Interviewer: How does the starting design sit on its target, a pentapeptide repeat-containing protein from Lysinibacillus xylanilyticus?

The target sequence, possibly a single domain, is: MFGFEDVFYDEEPYLSNQLITNTSRENDSIDGLIVSKILFQKVSLIHSNFNKIDMTDVIFENCDLSNSTFNEGIIHRVTFKNSKLVRC

The starting antibody Fv is: VH: EVQLVESGAEVKKPGASVKVSCKASGYTFTDHDMHWVRQAPGQRLEWMGWIDPESGFTKYSQKFQDRVTITRDTSASTAYMELSSLRSEDTAIYYCARDHKIIDYGDNFSLIIALDYWGQGTLVTVSS VL: QSALTQPASVSGSPGQSITISCTGTSSNIGGFDDVSWFQQHPGKAPKLMLYDVSKRASGVSSRFSGSKSGNTASLTISGLQAEDEADYYCSSEFAGKRWVFGGGTKLTVL

Designer: The heavy chain's CDR-H1 and H2 loops meet the target around H76 and R77, while H3 lies over target K37 to L39. The light chain reaches target Y9, Y14, N17 and K37. Numbering is sequential along each chain. All structures and outcomes here are model predictions, plausible but unverified by measurement.

Interviewer: We compare each trial with the reference, the best design so far. Heavy D33 forms a salt bridge with target R77, near D57, and heavy K59 forms one with target D54. Would I regret ordering heavy D33L/K59R?

Designer: Probably; predicted binding gets worse, and no reliable pose emerges. Arginine keeps its position positive while leucine removes a charge, so I suspect D33L, though this pair cannot establish that.

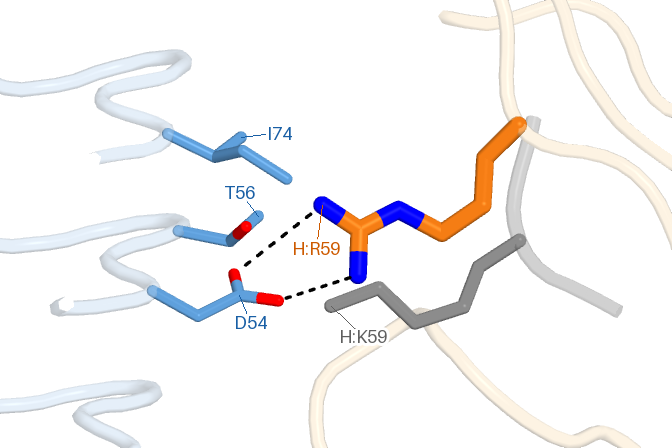
Heavy K59R beside target D54, T56 and I74, with the old side chain gray, the new one orange and target residues blue. Here and below, any dashes link polar atoms that lie close in one sampled model; a bond that most other predictions lack is treated as absent in the text.

Interviewer: Heavy F57 rests against target I74 and H76, and heavy I102 against target K37 and D57. Would heavy F57Y/I102Y compromise the hold?

Designer: Unlikely; the modelled hold stays about the same. Both tyrosines keep those partners, so these sites appear to tolerate a hydroxyl-bearing ring.

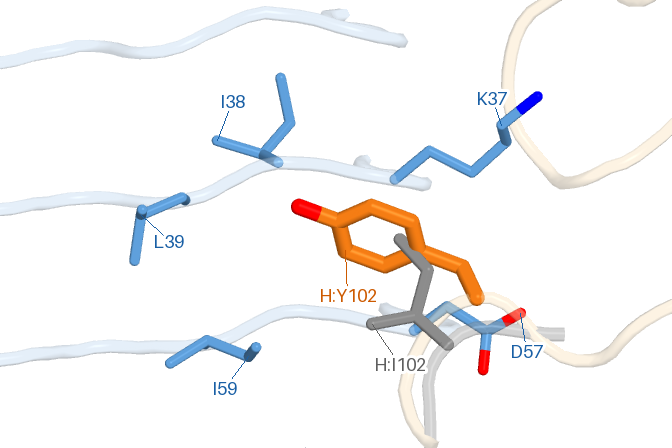
Heavy I102Y with target K37, L39 and D57.

Interviewer: Light G96, in L3, grazes target I34 and S36. Does light G96T show enhanced affinity?

Designer: No, predicted affinity is comparable. Threonine reaches target T56, but heavy S55 loses its hydrogen bond to target H76 and heavy F109 leaves target K37, perhaps offsetting the gain.

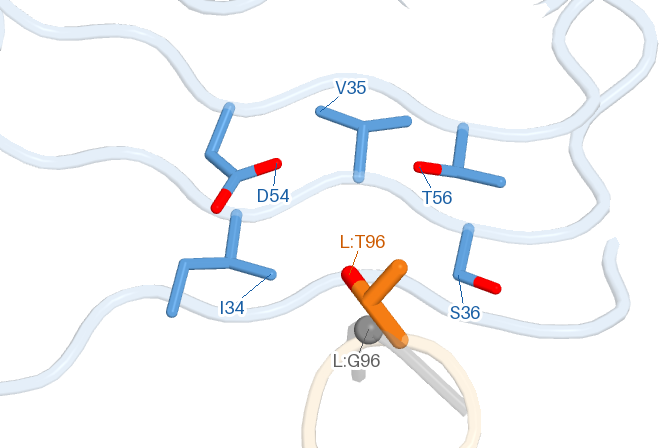
Light G96T with target I34, S36 and T56.

Interviewer: Heavy D33L/F57W replaces the partner of target R77 and the ring on target I74 and H76. Would I regret it?

Designer: Probably; predicted binding gets far worse, with no dependable pose. The missing charge is again suspect, although the bulkier tryptophan could contribute.

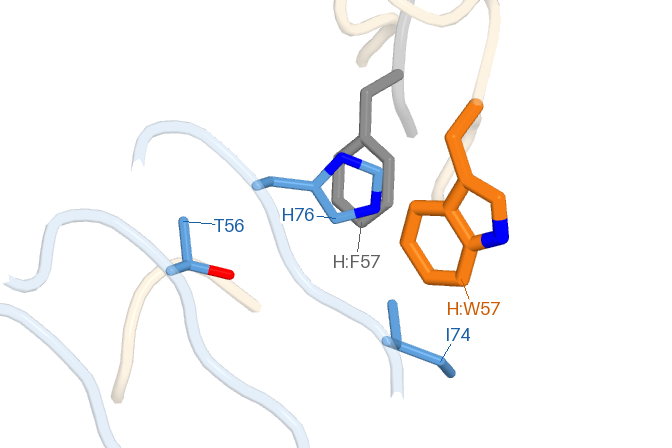
Heavy F57W with target T56, I74 and H76.

Interviewer: Would heavy D33N alone, changing the acid that pairs with target R77, compromise the hold?

Designer: Yes, severely, in the model, which finds no convincing pose. Asparagine has nearly aspartate's shape without its charge, suggesting the salt bridge matters despite the nearby negative target D57.

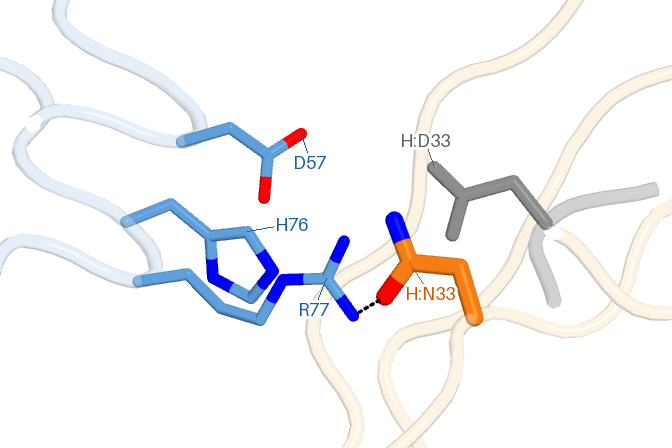
Heavy D33N with target D57, H76 and R77.

Interviewer: Light D52, in L2, has no consistent target contact. Does light D52E enhance affinity?

Designer: No, computed affinity is comparable. The longer acid also finds no lasting partner.

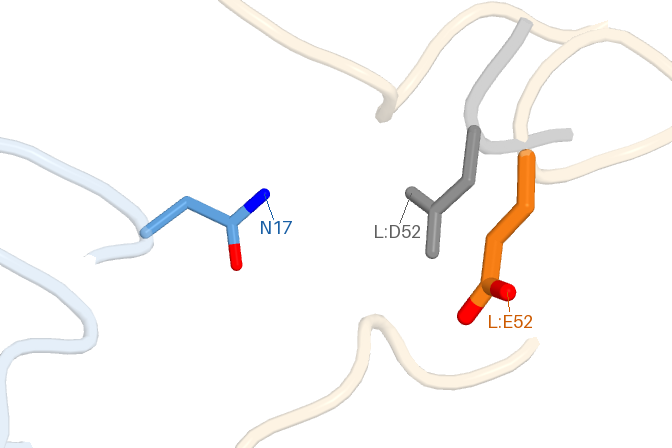
Light D52E with target N17.

Interviewer: In H3, heavy D104 brushes target I59 and K81, and heavy Y105 brushes I59. Would I regret heavy D104W/Y105D?

Designer: Not really; predicted binding is essentially unchanged. Tryptophan settles on target L39 and I59, while the new aspartate has no stable contact. Moving the aromatic ring along the loop seems an even trade.

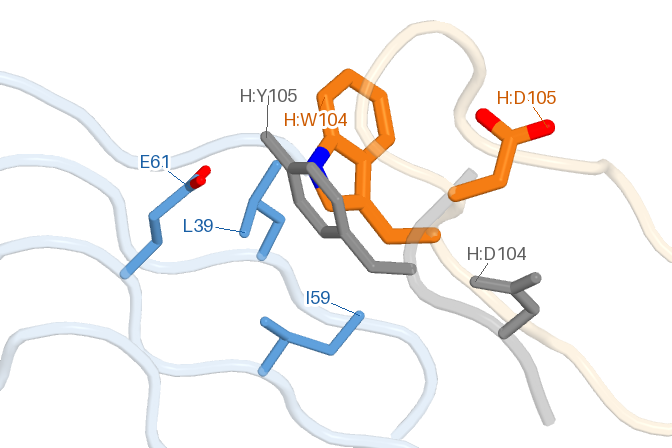
Heavy D104W/Y105D with target L39, I59 and E61, the old binder overlaid on the new pose.

Interviewer: Heavy D33 pairs with target R77, and heavy K101 lies against that same arginine, positive beside positive. Would heavy D33Y/K101N compromise the hold?

Designer: Yes, the predicted hold is far weaker, without a credible pose. Any relief from repulsion is probably outweighed by losing the aspartate, though the effects aren't separated.

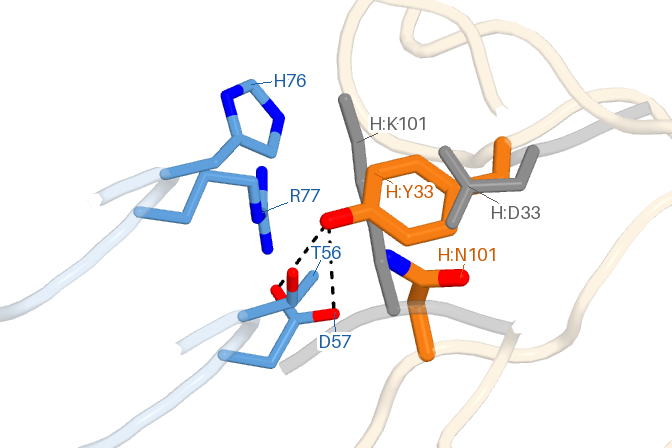
Heavy D33Y/K101N with target D57, H76 and R77.

Interviewer: Light D33, in L1, makes no lasting target contact. Does light D33G enhance affinity?

Designer: Yes, predicted affinity is enhanced, and this becomes the reference. Glycine only skims target Y14 and N17, but neighbouring light F32 gains target L15 and Q18, while heavy S55 loses its hydrogen bond to target H76. Removing the side chain may let L1 settle closer.

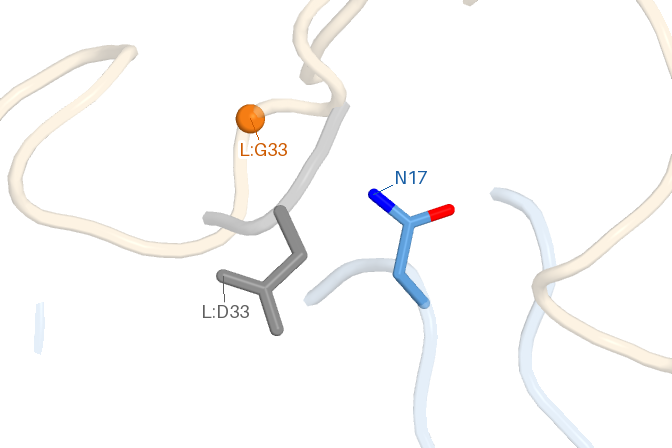
Light D33G with target N17, the old binder overlaid on the new pose.

Interviewer: Heavy D52 touches and hydrogen-bonds to target H76, and forms a salt bridge with R77. Would I regret heavy D52A?

Designer: Probably; predicted binding gets far worse, and the pose becomes uncertain. Alanine can supply neither polar interaction, so target R77 seems to need this acid as well.

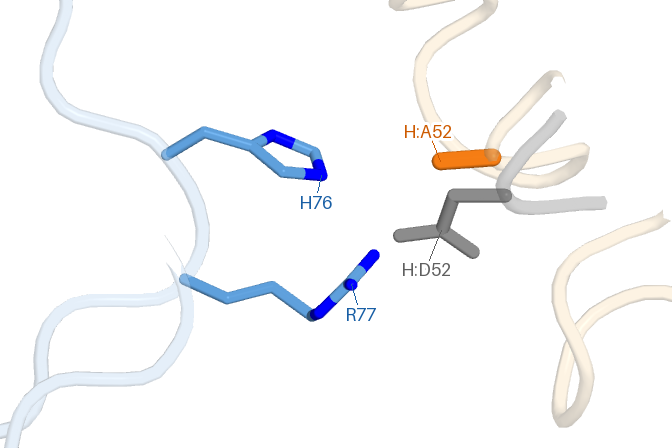
Heavy D52A with target H76 and R77.

Interviewer: Heavy W50 lies against target T56 and H76. Would heavy W50L compromise the hold?

Designer: Yes, the model expects a large loss and gives no trustworthy pose. Leucine is hydrophobic too, but presumably cannot replace the broad, flat ring.

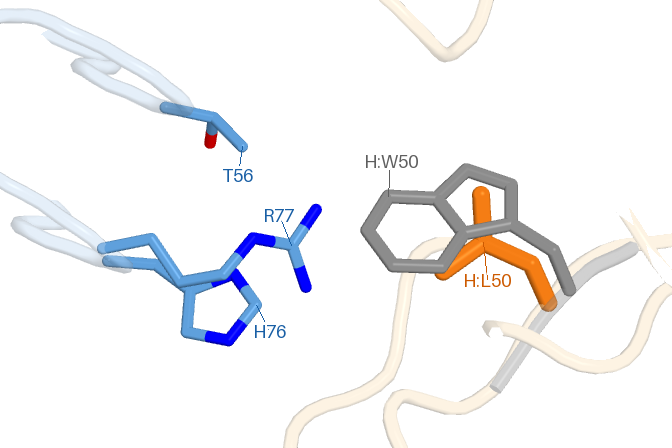
Heavy W50L with target T56, H76 and R77.

Interviewer: Light G31 grazes target Y14, and light A95 sits against target Y14 and I34. Does light G31F/A95L enhance affinity?

Designer: No, predicted affinity is diminished. Phenylalanine reaches target Y9, Y14 and S16, but leucine keeps only Y14. Light F32 loses target L15 and S16, and light S27 its backbone hydrogen bond to target Y14. Added bulk may displace existing contacts, with either replacement responsible.

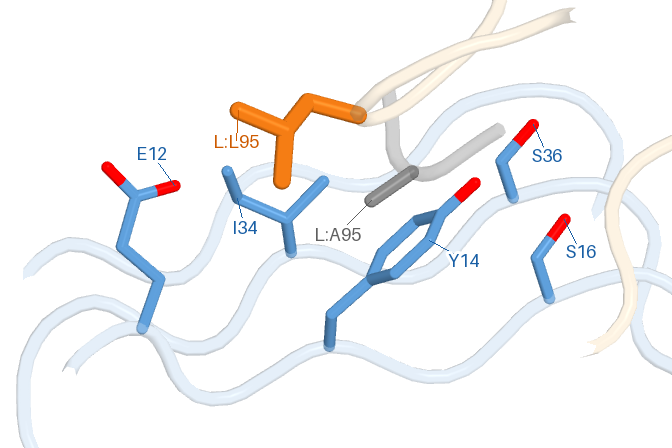
Light A95L with target Y14, I34 and S36.

Interviewer: Light G33 just skims target Y14 and N17. Would I regret light G33L?

Designer: Probably; computed binding gets worse. Leucine takes up target Y14 while light F32 loses Y14, L15 and S16, despite gaining target F2. A side chain here seems to hinder its neighbour.

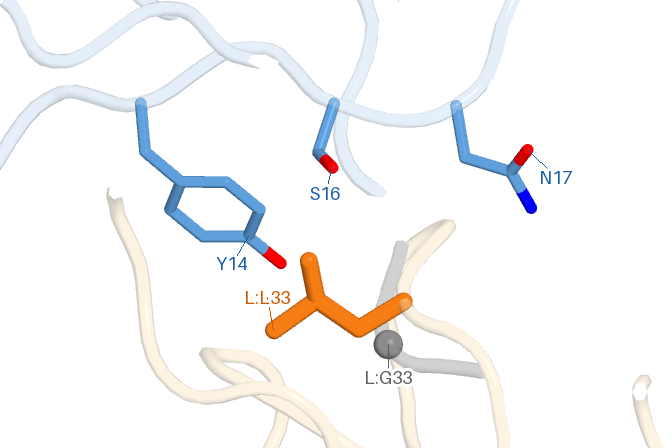
Light G33L with target Y14, S16 and N17.

Interviewer: Heavy Y105 now rests on target L39 and I59. Light F32 covers target V7, Y14, L15, S16 and Q18, with backbone hydrogen bonds to Y14 and N17. Would heavy Y105V/light F32I compromise the hold?

Designer: Yes, the modelled hold weakens. Valine has no regular contact, and isoleucine retains only target S16 and Q18. Both probably lack the rings' reach, but their shares of the loss are unknown.

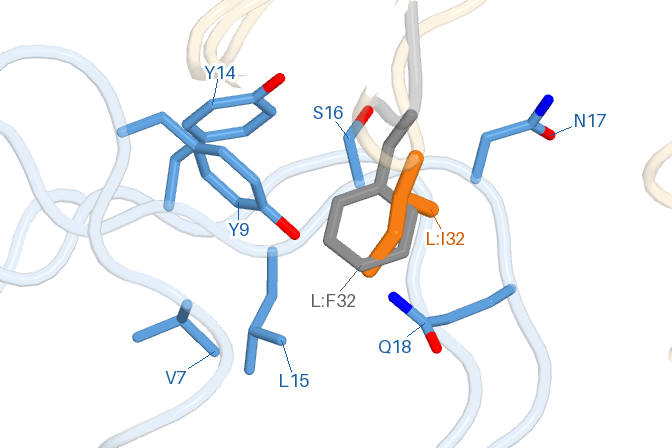
Light F32I with target V7 and Y14 through Q18.

Interviewer: Light F94, in L3, leans on target Y9. Does light F94D enhance affinity?

Designer: No, predicted affinity is diminished. Aspartate merely brushes target Y14 and the pose shifts. Target S36 gains contacts, but heavy W50 loses target T56 and light A95 loses target I34. The aromatic pairing may help orient the antibody.

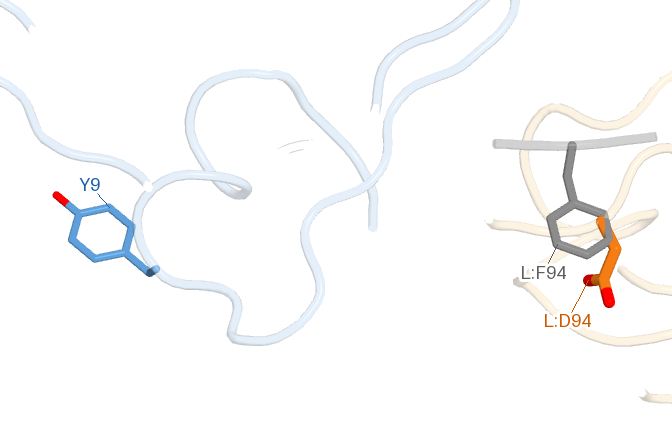
Light F94D with target Y9.

Interviewer: Heavy F57 covers target I74 and H76, and heavy F109 covers target K37, I38 and L39. Would I regret heavy F57N/F109I?

Designer: Probably; predicted binding gets far worse, with no reliable pose. Small, polar asparagine seems a poor cover for target I74, but neither replacement is isolated.

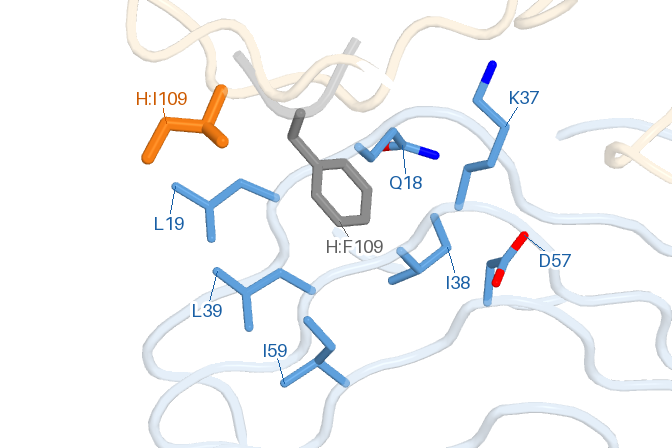
Heavy F109I with target K37, I38 and L39, the variant overlaid on the earlier design's pose.

Interviewer: Heavy A114, in H3, has no consistent contact, and light G33 grazes target Y14 and N17. Would heavy A114E/light G33D compromise the hold?

Designer: Yes, the predicted hold weakens. Salt bridges form from the glutamate to target K37 and from heavy D104 to target K81, yet light F32 loses target L15 and Q18. Restoring the aspartate probably undoes the glycine's benefit, leaving the glutamate's own effect unclear.

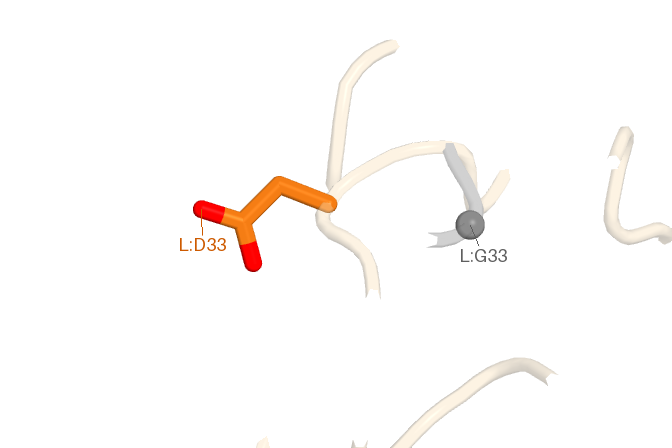
Light G33D, the old binder overlaid on the new pose, with no target residue near enough to draw.

Interviewer: Heavy F109 lies over target K37 to L39, while heavy L111 has no lasting contact. Does heavy F109G/L111I enhance affinity?

Designer: Yes, predicted affinity is enhanced, making this the reference. Glycine's backbone hydrogen-bonds to that of target L19. Isoleucine meets target K37, L39, D57 and I59, with a backbone hydrogen bond to K37, and heavy K101 gains a salt bridge to target D57. Losing the ring may let H3 rearrange, though credit belongs to the pair.

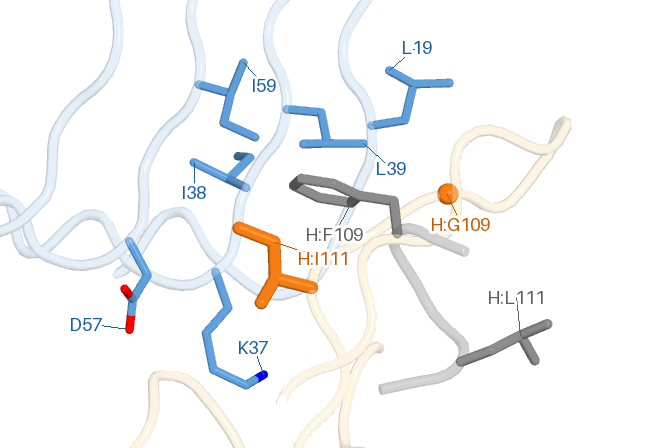
Heavy F109G/L111I with target L19, K37, L39, D57 and I59, the old binder overlaid on the new pose.

Interviewer: Which design is best overall?

Designer: The one carrying light D33G and heavy F109G/L111I. Its predicted binding is far better than the start's, with moderate confidence in the interface.

Its sequence is: VH: EVQLVESGAEVKKPGASVKVSCKASGYTFTDHDMHWVRQAPGQRLEWMGWIDPESGFTKYSQKFQDRVTITRDTSASTAYMELSSLRSEDTAIYYCARDHKIIDYGDNGSIIIALDYWGQGTLVTVSS VL: QSALTQPASVSGSPGQSITISCTGTSSNIGGFGDVSWFQQHPGKAPKLMLYDVSKRASGVSSRFSGSKSGNTASLTISGLQAEDEADYYCSSEFAGKRWVFGGGTKLTVL

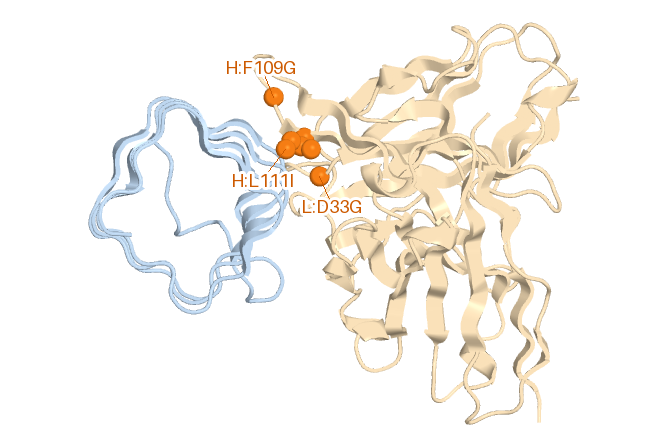
The final complex, target pale blue and binder pale orange, with side chains that differ from the start as orange spheres.

Interviewer: What does this target want from a binder?

Designer: The predictions favor acids at heavy 33 and 52 facing target R77, with tryptophan at heavy 50 and phenylalanine or tyrosine at heavy 57 around target H76. They favor glycine at heavy 109 together with isoleucine at 111, covering target L39 and I59. On the light chain, they favor glycine at 33, between F32 and the D34 that joins light E93 in pairing with target K37, and an aromatic at 94 against target Y9. They argue against neutralizing those heavy-chain acids, shrinking the rings at heavy 50 or light 94, or crowding L1, where new contacts can cost existing ones.